An alanine in a loop of the target, a Tlde1 domain-containing protein from Desulfovibrionales, lay at the heart of this site. The starting minibinder, a 69-residue chain with three helices, gathered hydrophobic side chains around it and hydrogen-bonded to its backbone.

Target sequence: MPWHYNQRSGKIVGPGGEDYQGYSGRGVHKNEPRSEAIVDSGPIPRGTWRINPDHYDSATLGPFVLKLSPVGHSAHGRTHFRIHGDKAGALGTASKGCIVLSREVRKAIVRSGETTLEVR

Starting binder sequence: RREFDLRKNPDPDALIRFLLEEVEEELPGGSREERRARIRSWLETMEKWKGPDLPDHIRQAYREAIARL

Backbone model:
């Protein structure tokens, strides 16, 4: 059972029905479905994505980052989607389209063994 | 867009070069102070979430990159 992320609410729901709060996108385009094609500002586009469970520590995005790959779509040509943590000095401003979730939720994603993410 | 994975790349000189190149790409035409602040913010995020597990030589690489600007 895949993970489900809702663009407008920013909620992600796990395979067991647990839900968590995140966000995706920047400024007026944050959590705005009508902006999903806007490069570097809109939320992660709707569709099916693969979560790479092999997490890494990014020099610019912080620790425990998960790569995302589109499945069956081109994400409007947008690239480099990730799930990562928030910006330490400016909460709510870390995304240009990546999904921002707490470290605990990102660890829960890896522990679940589920690599499918449905964005709606 | 380039990625630098701290788990795969323990070399502080490579990290310094990456930080300097990446801040220039993110802030083309940005002031010296704007570039310093951007690298400082990357370090702050890593320090907050990594905490005491952030090796000193990695922390020093961020500071050295800032000093070179």
């Amino acid at each position: 059972m895949p993970w489900h992320y809702n663009q407008r609410s920013g909620k992600i729901v796990g395979p067991g029905g647990e839900d968590y709060q995140g966000y995706s996108g920047r400024g007026v385009h944050k959590n705005e479905p009508r902006s999903e094609a806007i490069v570097d500002s809109g939320p992660i586009p709707r569709g099916t994505w693969r979560i790479n469970p092999d997490h890494y520590d990014s020099a610019t995005l912080g620790p425990f980052v998960l790569k995302l790959s589109p499945v069956g779509h081109s994400a409007h040509g947008r690239t480099h989607f990730r799930i990562h943590g928030d910006k330490a000095g400016a909460l709510g401003t870390a995304s240009k389209g990546c999904i921002v979730l707490s470290r605990e939720v990102r660890k829960a994603i890896v522990r679940s063994g589920e690599t499918t993410l449905e964005v709606r | 867009r380039r990625e630098f994975d701290l788990r795969k790349n323990p070399d502080p000189d490579a990290l310094i070069r990456f930080l300097l190149e990446e801040v220039e790409e993110e802030l083309p035409g940005g002031s010296r102070e704007e570039r310093r602040a951007r690298i400082r913010s990357w370090l702050e995020t890593m320090e907050k979430w990594k905490g005491p597990d952030l090796p000193d030589h990695i922390r020093q690489a961020y500071r050295e990159a800032i000093a070179r600007l």

All structures and effects on binding described here were computed, not measured in a laboratory. Each round mutated the best design so far, called the parent.

## Round 1

The predicted effect of M46Y/K50E on binding was favorable. In the binder's second helix, Met46 had rested against target Gly62. Tyr46 also reached Pro63 and hydrogen-bonded to the target backbone at Ser58 and Gly62. Position 50 traded its salt bridge with target Asp57 for a backbone hydrogen bond to target Arg103, while binder Arg7 paired with Asp57 instead. Either mutation may have helped, and both were carried forward.

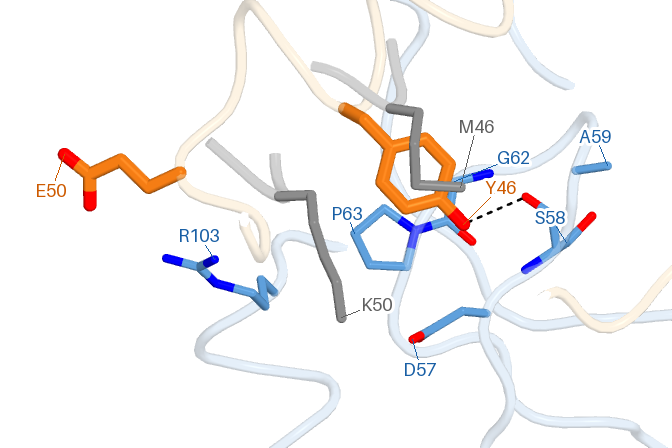
M46Y/K50E near target Asp57, Gly62 and Arg103, with old side chains gray, new ones orange and target residues blue. Each close-up shows one of several predicted models, with close polar atoms joined by dashes; the text goes by what most predictions agree on, which may be fewer bonds.

## Round 2

The mutant T45D/E50D was classified as affinity-enhancing in the prediction. Binder Thr45 had only grazed the target, whereas Asp45 formed a salt bridge with target Lys87. The shorter Asp50 lost the backbone hydrogen bond to target Arg103. The new charge pair plausibly outweighed that loss, and both mutations joined the parent.

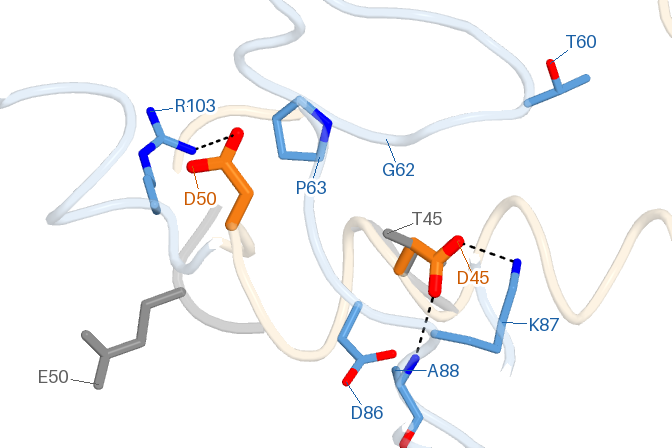
T45D/E50D near target Lys87, Ala88 and Arg103.

## Round 3

As a result of R7Q/Y46Q, much predicted affinity was lost, and the binder could not be placed reliably. Arg7, in its N-terminal loop, had hydrogen-bonded to target His55 and lain against Asp57, while binder Tyr46 had covered target Gly62 and Pro63. Glutamine offers neither arginine's charge nor tyrosine's ring, so either loss could have mattered.

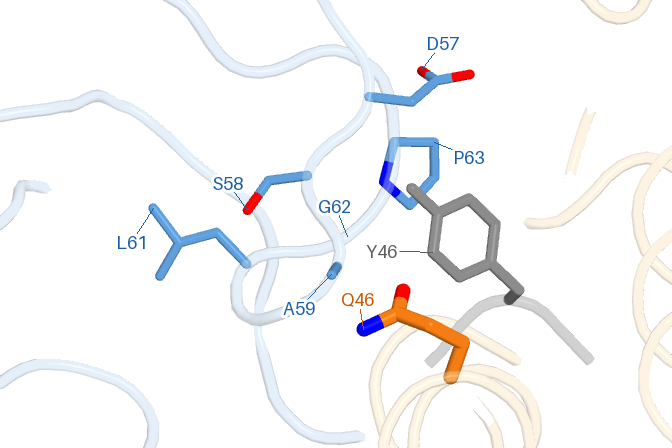
Y46Q beside target Ser58, Gly62 and Pro63.

## Round 4

The computed effect of F4Y/D50S on binding was neutral, so the parent stayed. Like Phe4, binder Tyr4 sat against target Ala59 and shared a backbone hydrogen bond with it, suggesting room for the added hydroxyl. Ser50, like Asp50, merely brushed target Arg103.

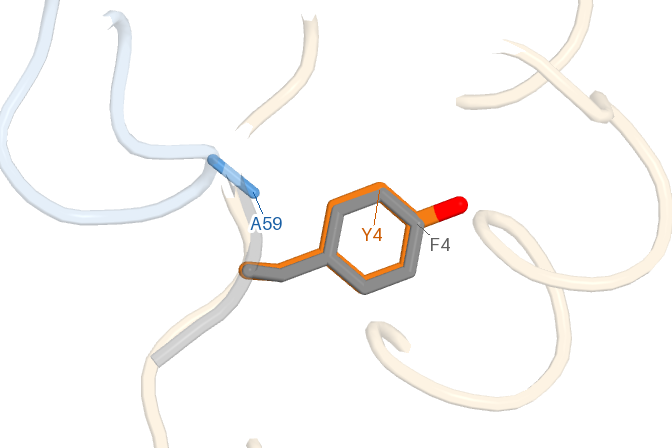
F4Y beside target Ala59.

## Round 5

The prediction classed E22L/D50V as strongly affinity-reducing. Position 22, in the binder's first helix, remained marginal to target Thr60, while Val50 settled against target Pro63. Nearby contacts shifted: binder Phe18 left Thr60, and Tyr46 lost its hydrogen bond to target Gly62. Hydrophobic groups at these formerly polar positions may have disturbed the fit.

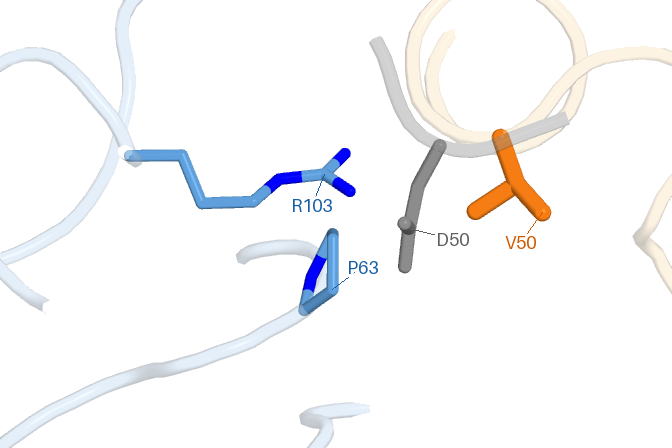
D50V near target Pro63 and Arg103.

## Round 6

With R1W/Y62F, expected affinity fell sharply, and no dependable binding arrangement emerged. Phenylalanine lacks the hydroxyl through which Tyr62, in the binder's third helix, had bonded to the backbone of target Ala59. That is a plausible cause, although bulky Trp1 might also have fitted poorly where Arg1 had skimmed target Asp40 and His80.

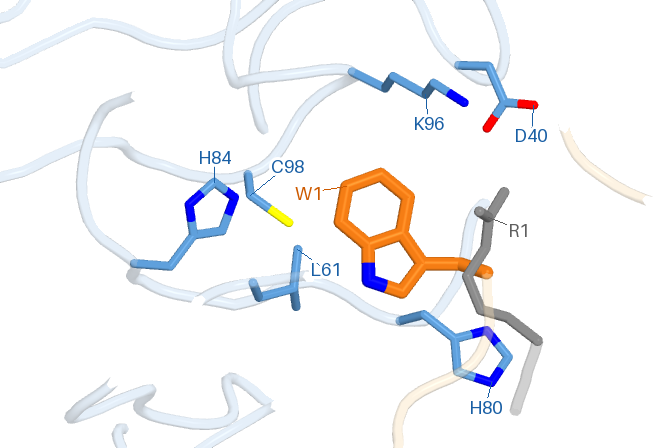
R1W near target Asp40, His80 and Lys96.

## Round 7

The modelled effect of R1I/K48E on binding was neutral, and neither mutation was kept. Ile1 stayed at the fringe of target His80, and Glu48 gave up the contact Lys48 had made with target Ala88. Both original side chains seemed dispensable here, though new packing elsewhere may have compensated.

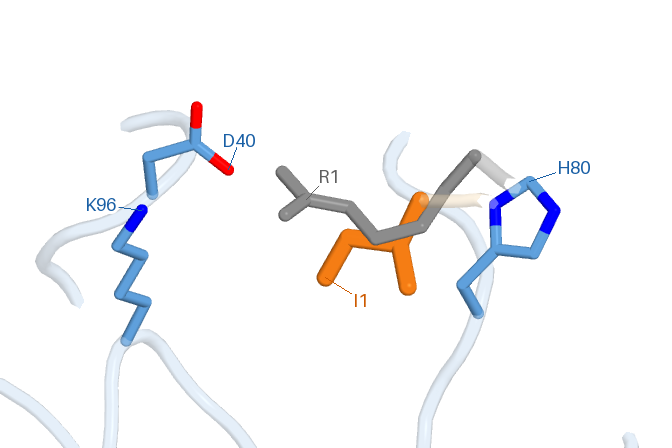
R1I near target Asp40, His80 and Lys96.

## Round 8

The mutant Y46F/W49E was predicted to be affinity-enhancing. Phe46 surrendered tyrosine's hydrogen bonds but kept its packing and extended it to target Ala59. Binder Trp49 had touched target Ala88 and Leu91 and bonded to the Asp86 backbone. Glu49 instead lay against target Pro63 and formed salt bridges with Arg103 and Arg106 on the target's helix. Matching that positive patch probably helped, although neither mutation was tested alone. Both entered the parent.

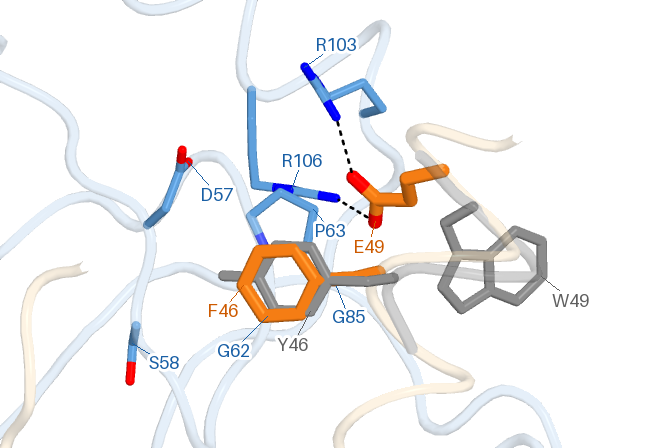
Y46F/W49E among target Gly62, Pro63, Arg103 and Arg106.

## Round 9

As a result of R7E/D45A, predicted affinity dropped steeply, leaving the binder's placement uncertain. Glu7 put a negative charge where Arg7 had met target His55 and the acidic Asp57, and Ala45 could not sustain the salt bridge to target Lys87. Repulsion and lost attraction may both have contributed.

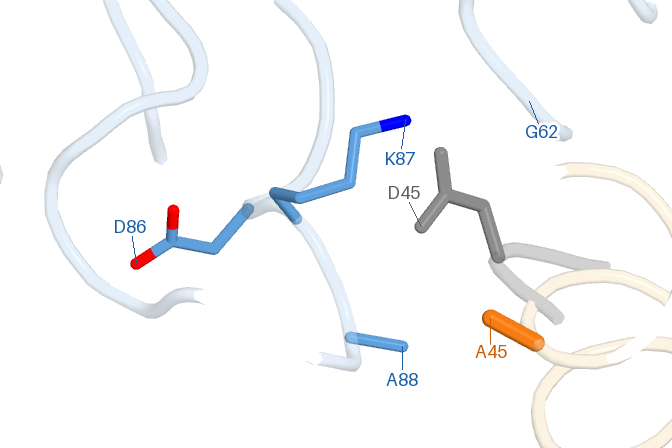
D45A laid onto the parent's pose, near target Lys87 and Ala88.

## Round 10

The effect of E22R/F46I on binding was computed to be neutral, leaving the parent unchanged. Arg22, like Glu22, hardly reached target Thr60. Ile46 made only light contact with the target surface that Phe46 had covered, while binder Arg7 gained a salt bridge to target Asp57. A ring at position 46 was apparently not essential.

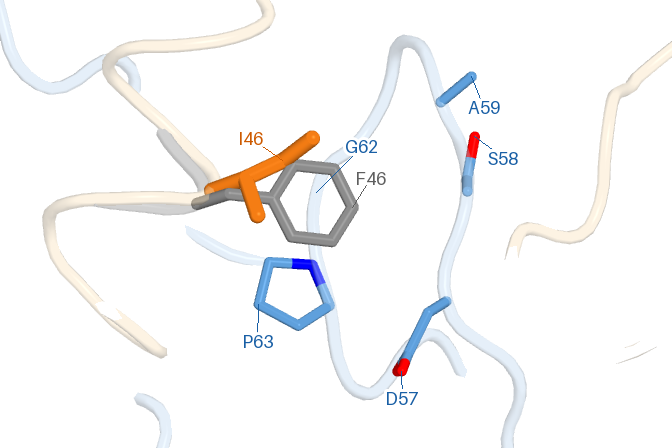
F46I beside target Ser58, Ala59, Gly62 and Pro63.

## Round 11

D45T/E49N was classed as strongly affinity-reducing in the modelling, which yielded no trustworthy complex. Binder Asp45 had paired with target Lys87, and Glu49 with target Arg103 and Arg106. Both replacements were polar but uncharged, suggesting that polarity alone was insufficient opposite these basic residues.

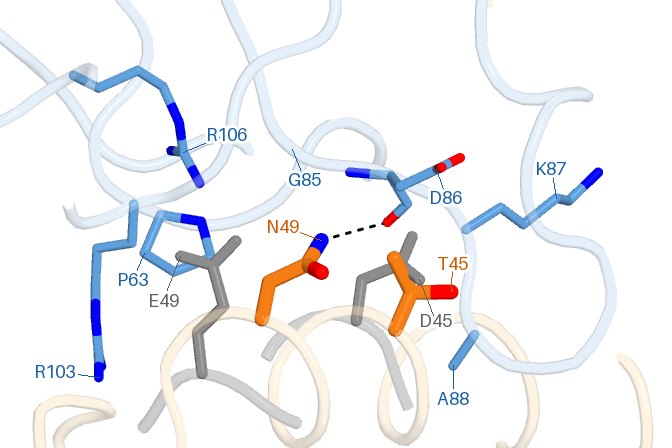
D45T/E49N near target Lys87, Arg103 and Arg106.

## Round 12

E3D/E49A cost a large share of the predicted affinity. Binder Asp3 preserved the contacts of Glu3 with target Tyr56 and Arg82 and added a hydrogen bond to Ser58. Ala49 still touched target Pro63 and Arg103 but formed no salt bridges, and binder Asp45 parted from target Lys87. The missing charge pairs seemed the likelier cause.

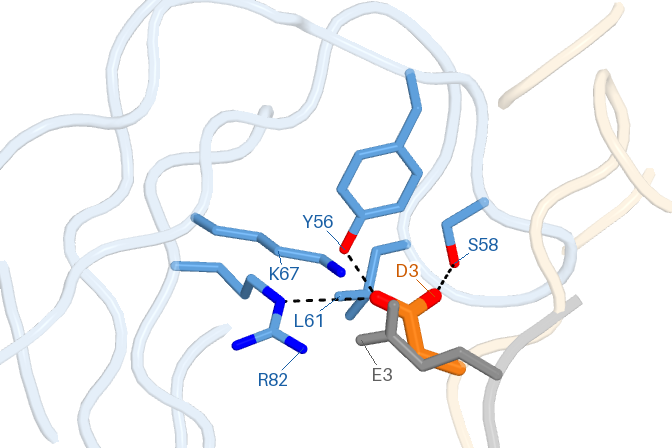
E3D near target Tyr56, Ser58 and Arg82.

## Round 13

The predicted effect of R1E/E49F on binding was severely detrimental. In this parent, Arg1 had formed a salt bridge with target Asp40, which Glu1 could not keep. Phe49 lay against target Lys87, Ala88 and Leu91 instead of the arginines, and binder Asp50 lost a salt bridge it had acquired with Arg103. The new packing apparently could not replace these attractions.

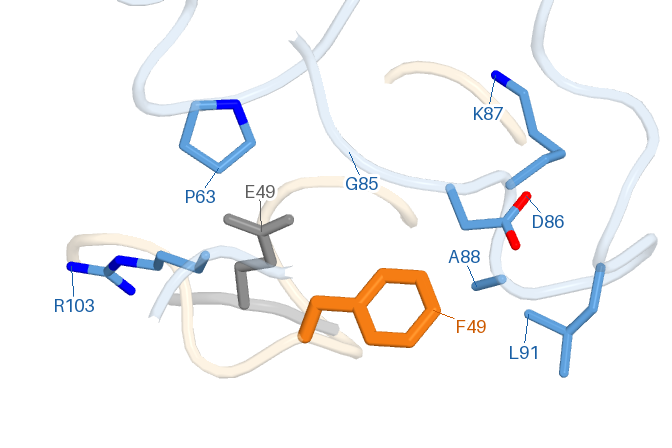
E49F among target Lys87, Ala88, Leu91 and Arg103.

## Round 14

The mutant E3R/R7K was computed to be strongly affinity-reducing. Arg3 still leaned on target Tyr56, but lost the hydrogen bond to it and the salt bridge to target Arg82, and approached the target's positive Lys67. Lys7 stayed against target Asp57 without bonding to His55. Both charge repulsion and lost hydrogen bonds were plausible causes.

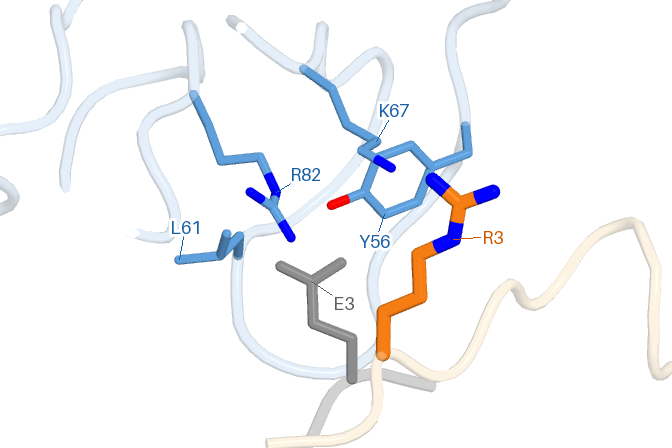
E3R near target Tyr56, Lys67 and Arg82.

## Round 15

As a result of D45E/F46H, much of the expected affinity was lost, and no reliable pose was found. Glu45 kept the charge that had attracted target Lys87 but held it farther out. His46 put a more polar ring where phenylalanine had covered target Gly62 and Pro63. Without dependable contacts, the cause remained unresolved.

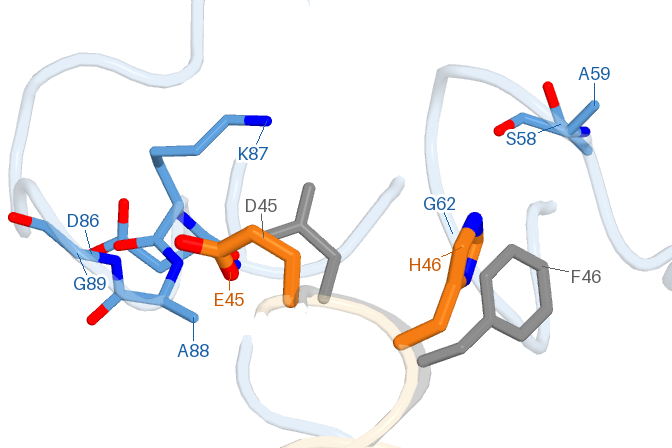
D45E/F46H laid onto the parent's pose, near target Gly62 and Lys87.

## Round 16

The modelled effect of F4M/D5E on binding was highly detrimental, with no convincing placement of the binder. Its Phe4 had rested on target Ala59, and its Asp5 on target Tyr56. More flexible side chains may have loosened the binder's loop, but the contacts did not explain so large a loss.

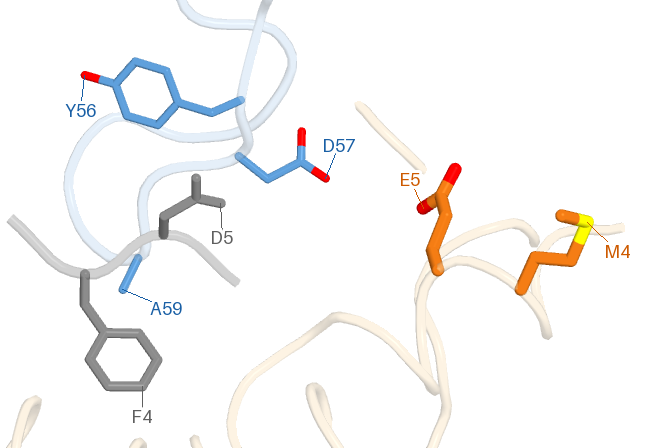
F4M/D5E laid onto the parent's pose, beside target Tyr56, Asp57 and Ala59.

## Round 17

F4S/F46L was classified as strongly affinity-reducing in the prediction, and its binding geometry was uncertain. Ser4 removed the ring beside target Ala59, and Leu46 removed the one over target Gly62 and Pro63. Since isoleucine had been tolerated at 46, suspicion fell more on position 4, although leucine's different shape could also have mattered.

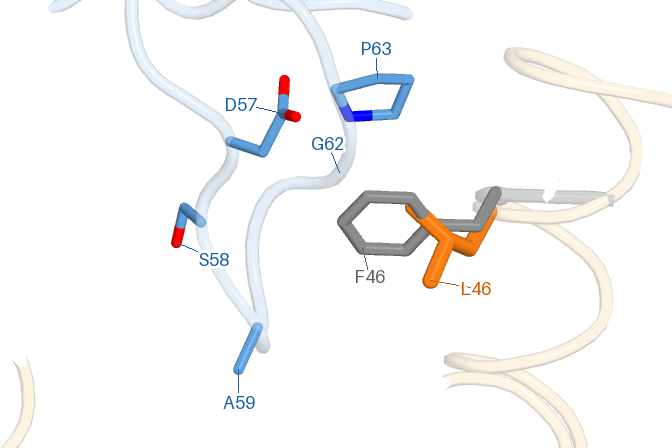
F46L laid onto the parent's pose, beside target Ala59, Gly62 and Pro63.

## The best design and the target's preferences

The best design arose in round 8 and carried T45D/M46F/W49E/K50D relative to the start. Its predicted binding was far better than the starting design's, and its interface was modelled with confidence.

Final binder sequence: RREFDLRKNPDPDALIRFLLEEVEEELPGGSREERRARIRSWLEDFEKEDGPDLPDHIRQAYREAIARL

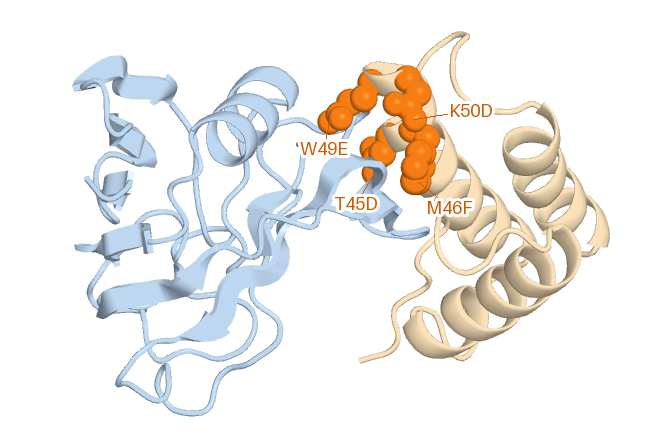
The final complex, with the target pale blue, the binder pale orange and side chains that differ from the start as orange spheres.

The predictions favored an N-terminal binder loop that paired its backbone with target Asp57 and Ala59. That loop carried an acid at position 3 for target Arg82, an aromatic ring at 4 for Ala59, and arginine at 7 for His55 and Asp57. Binder Phe18, Trp42 and Tyr62 surrounded target Ala59 and Thr60, while binder position 46 accommodated phenylalanine, tyrosine or isoleucine near target Gly62 and Pro63.

Along the second helix, the predictions favored complementary charge: aspartate at 45 for target Lys87, and glutamate at 49 for target Arg103 and Arg106. Binder positions 1, 22, 48 and 50 allowed some variation. Because mutations came in pairs, individual preferences remained inferences. With that caveat, the predictions argued against neutralizing Asp45 or Glu49, reversing the charges at 1, 3 or 7, removing the ring at 4 or the hydroxyl at 62, and making 22 and 50 hydrophobic together.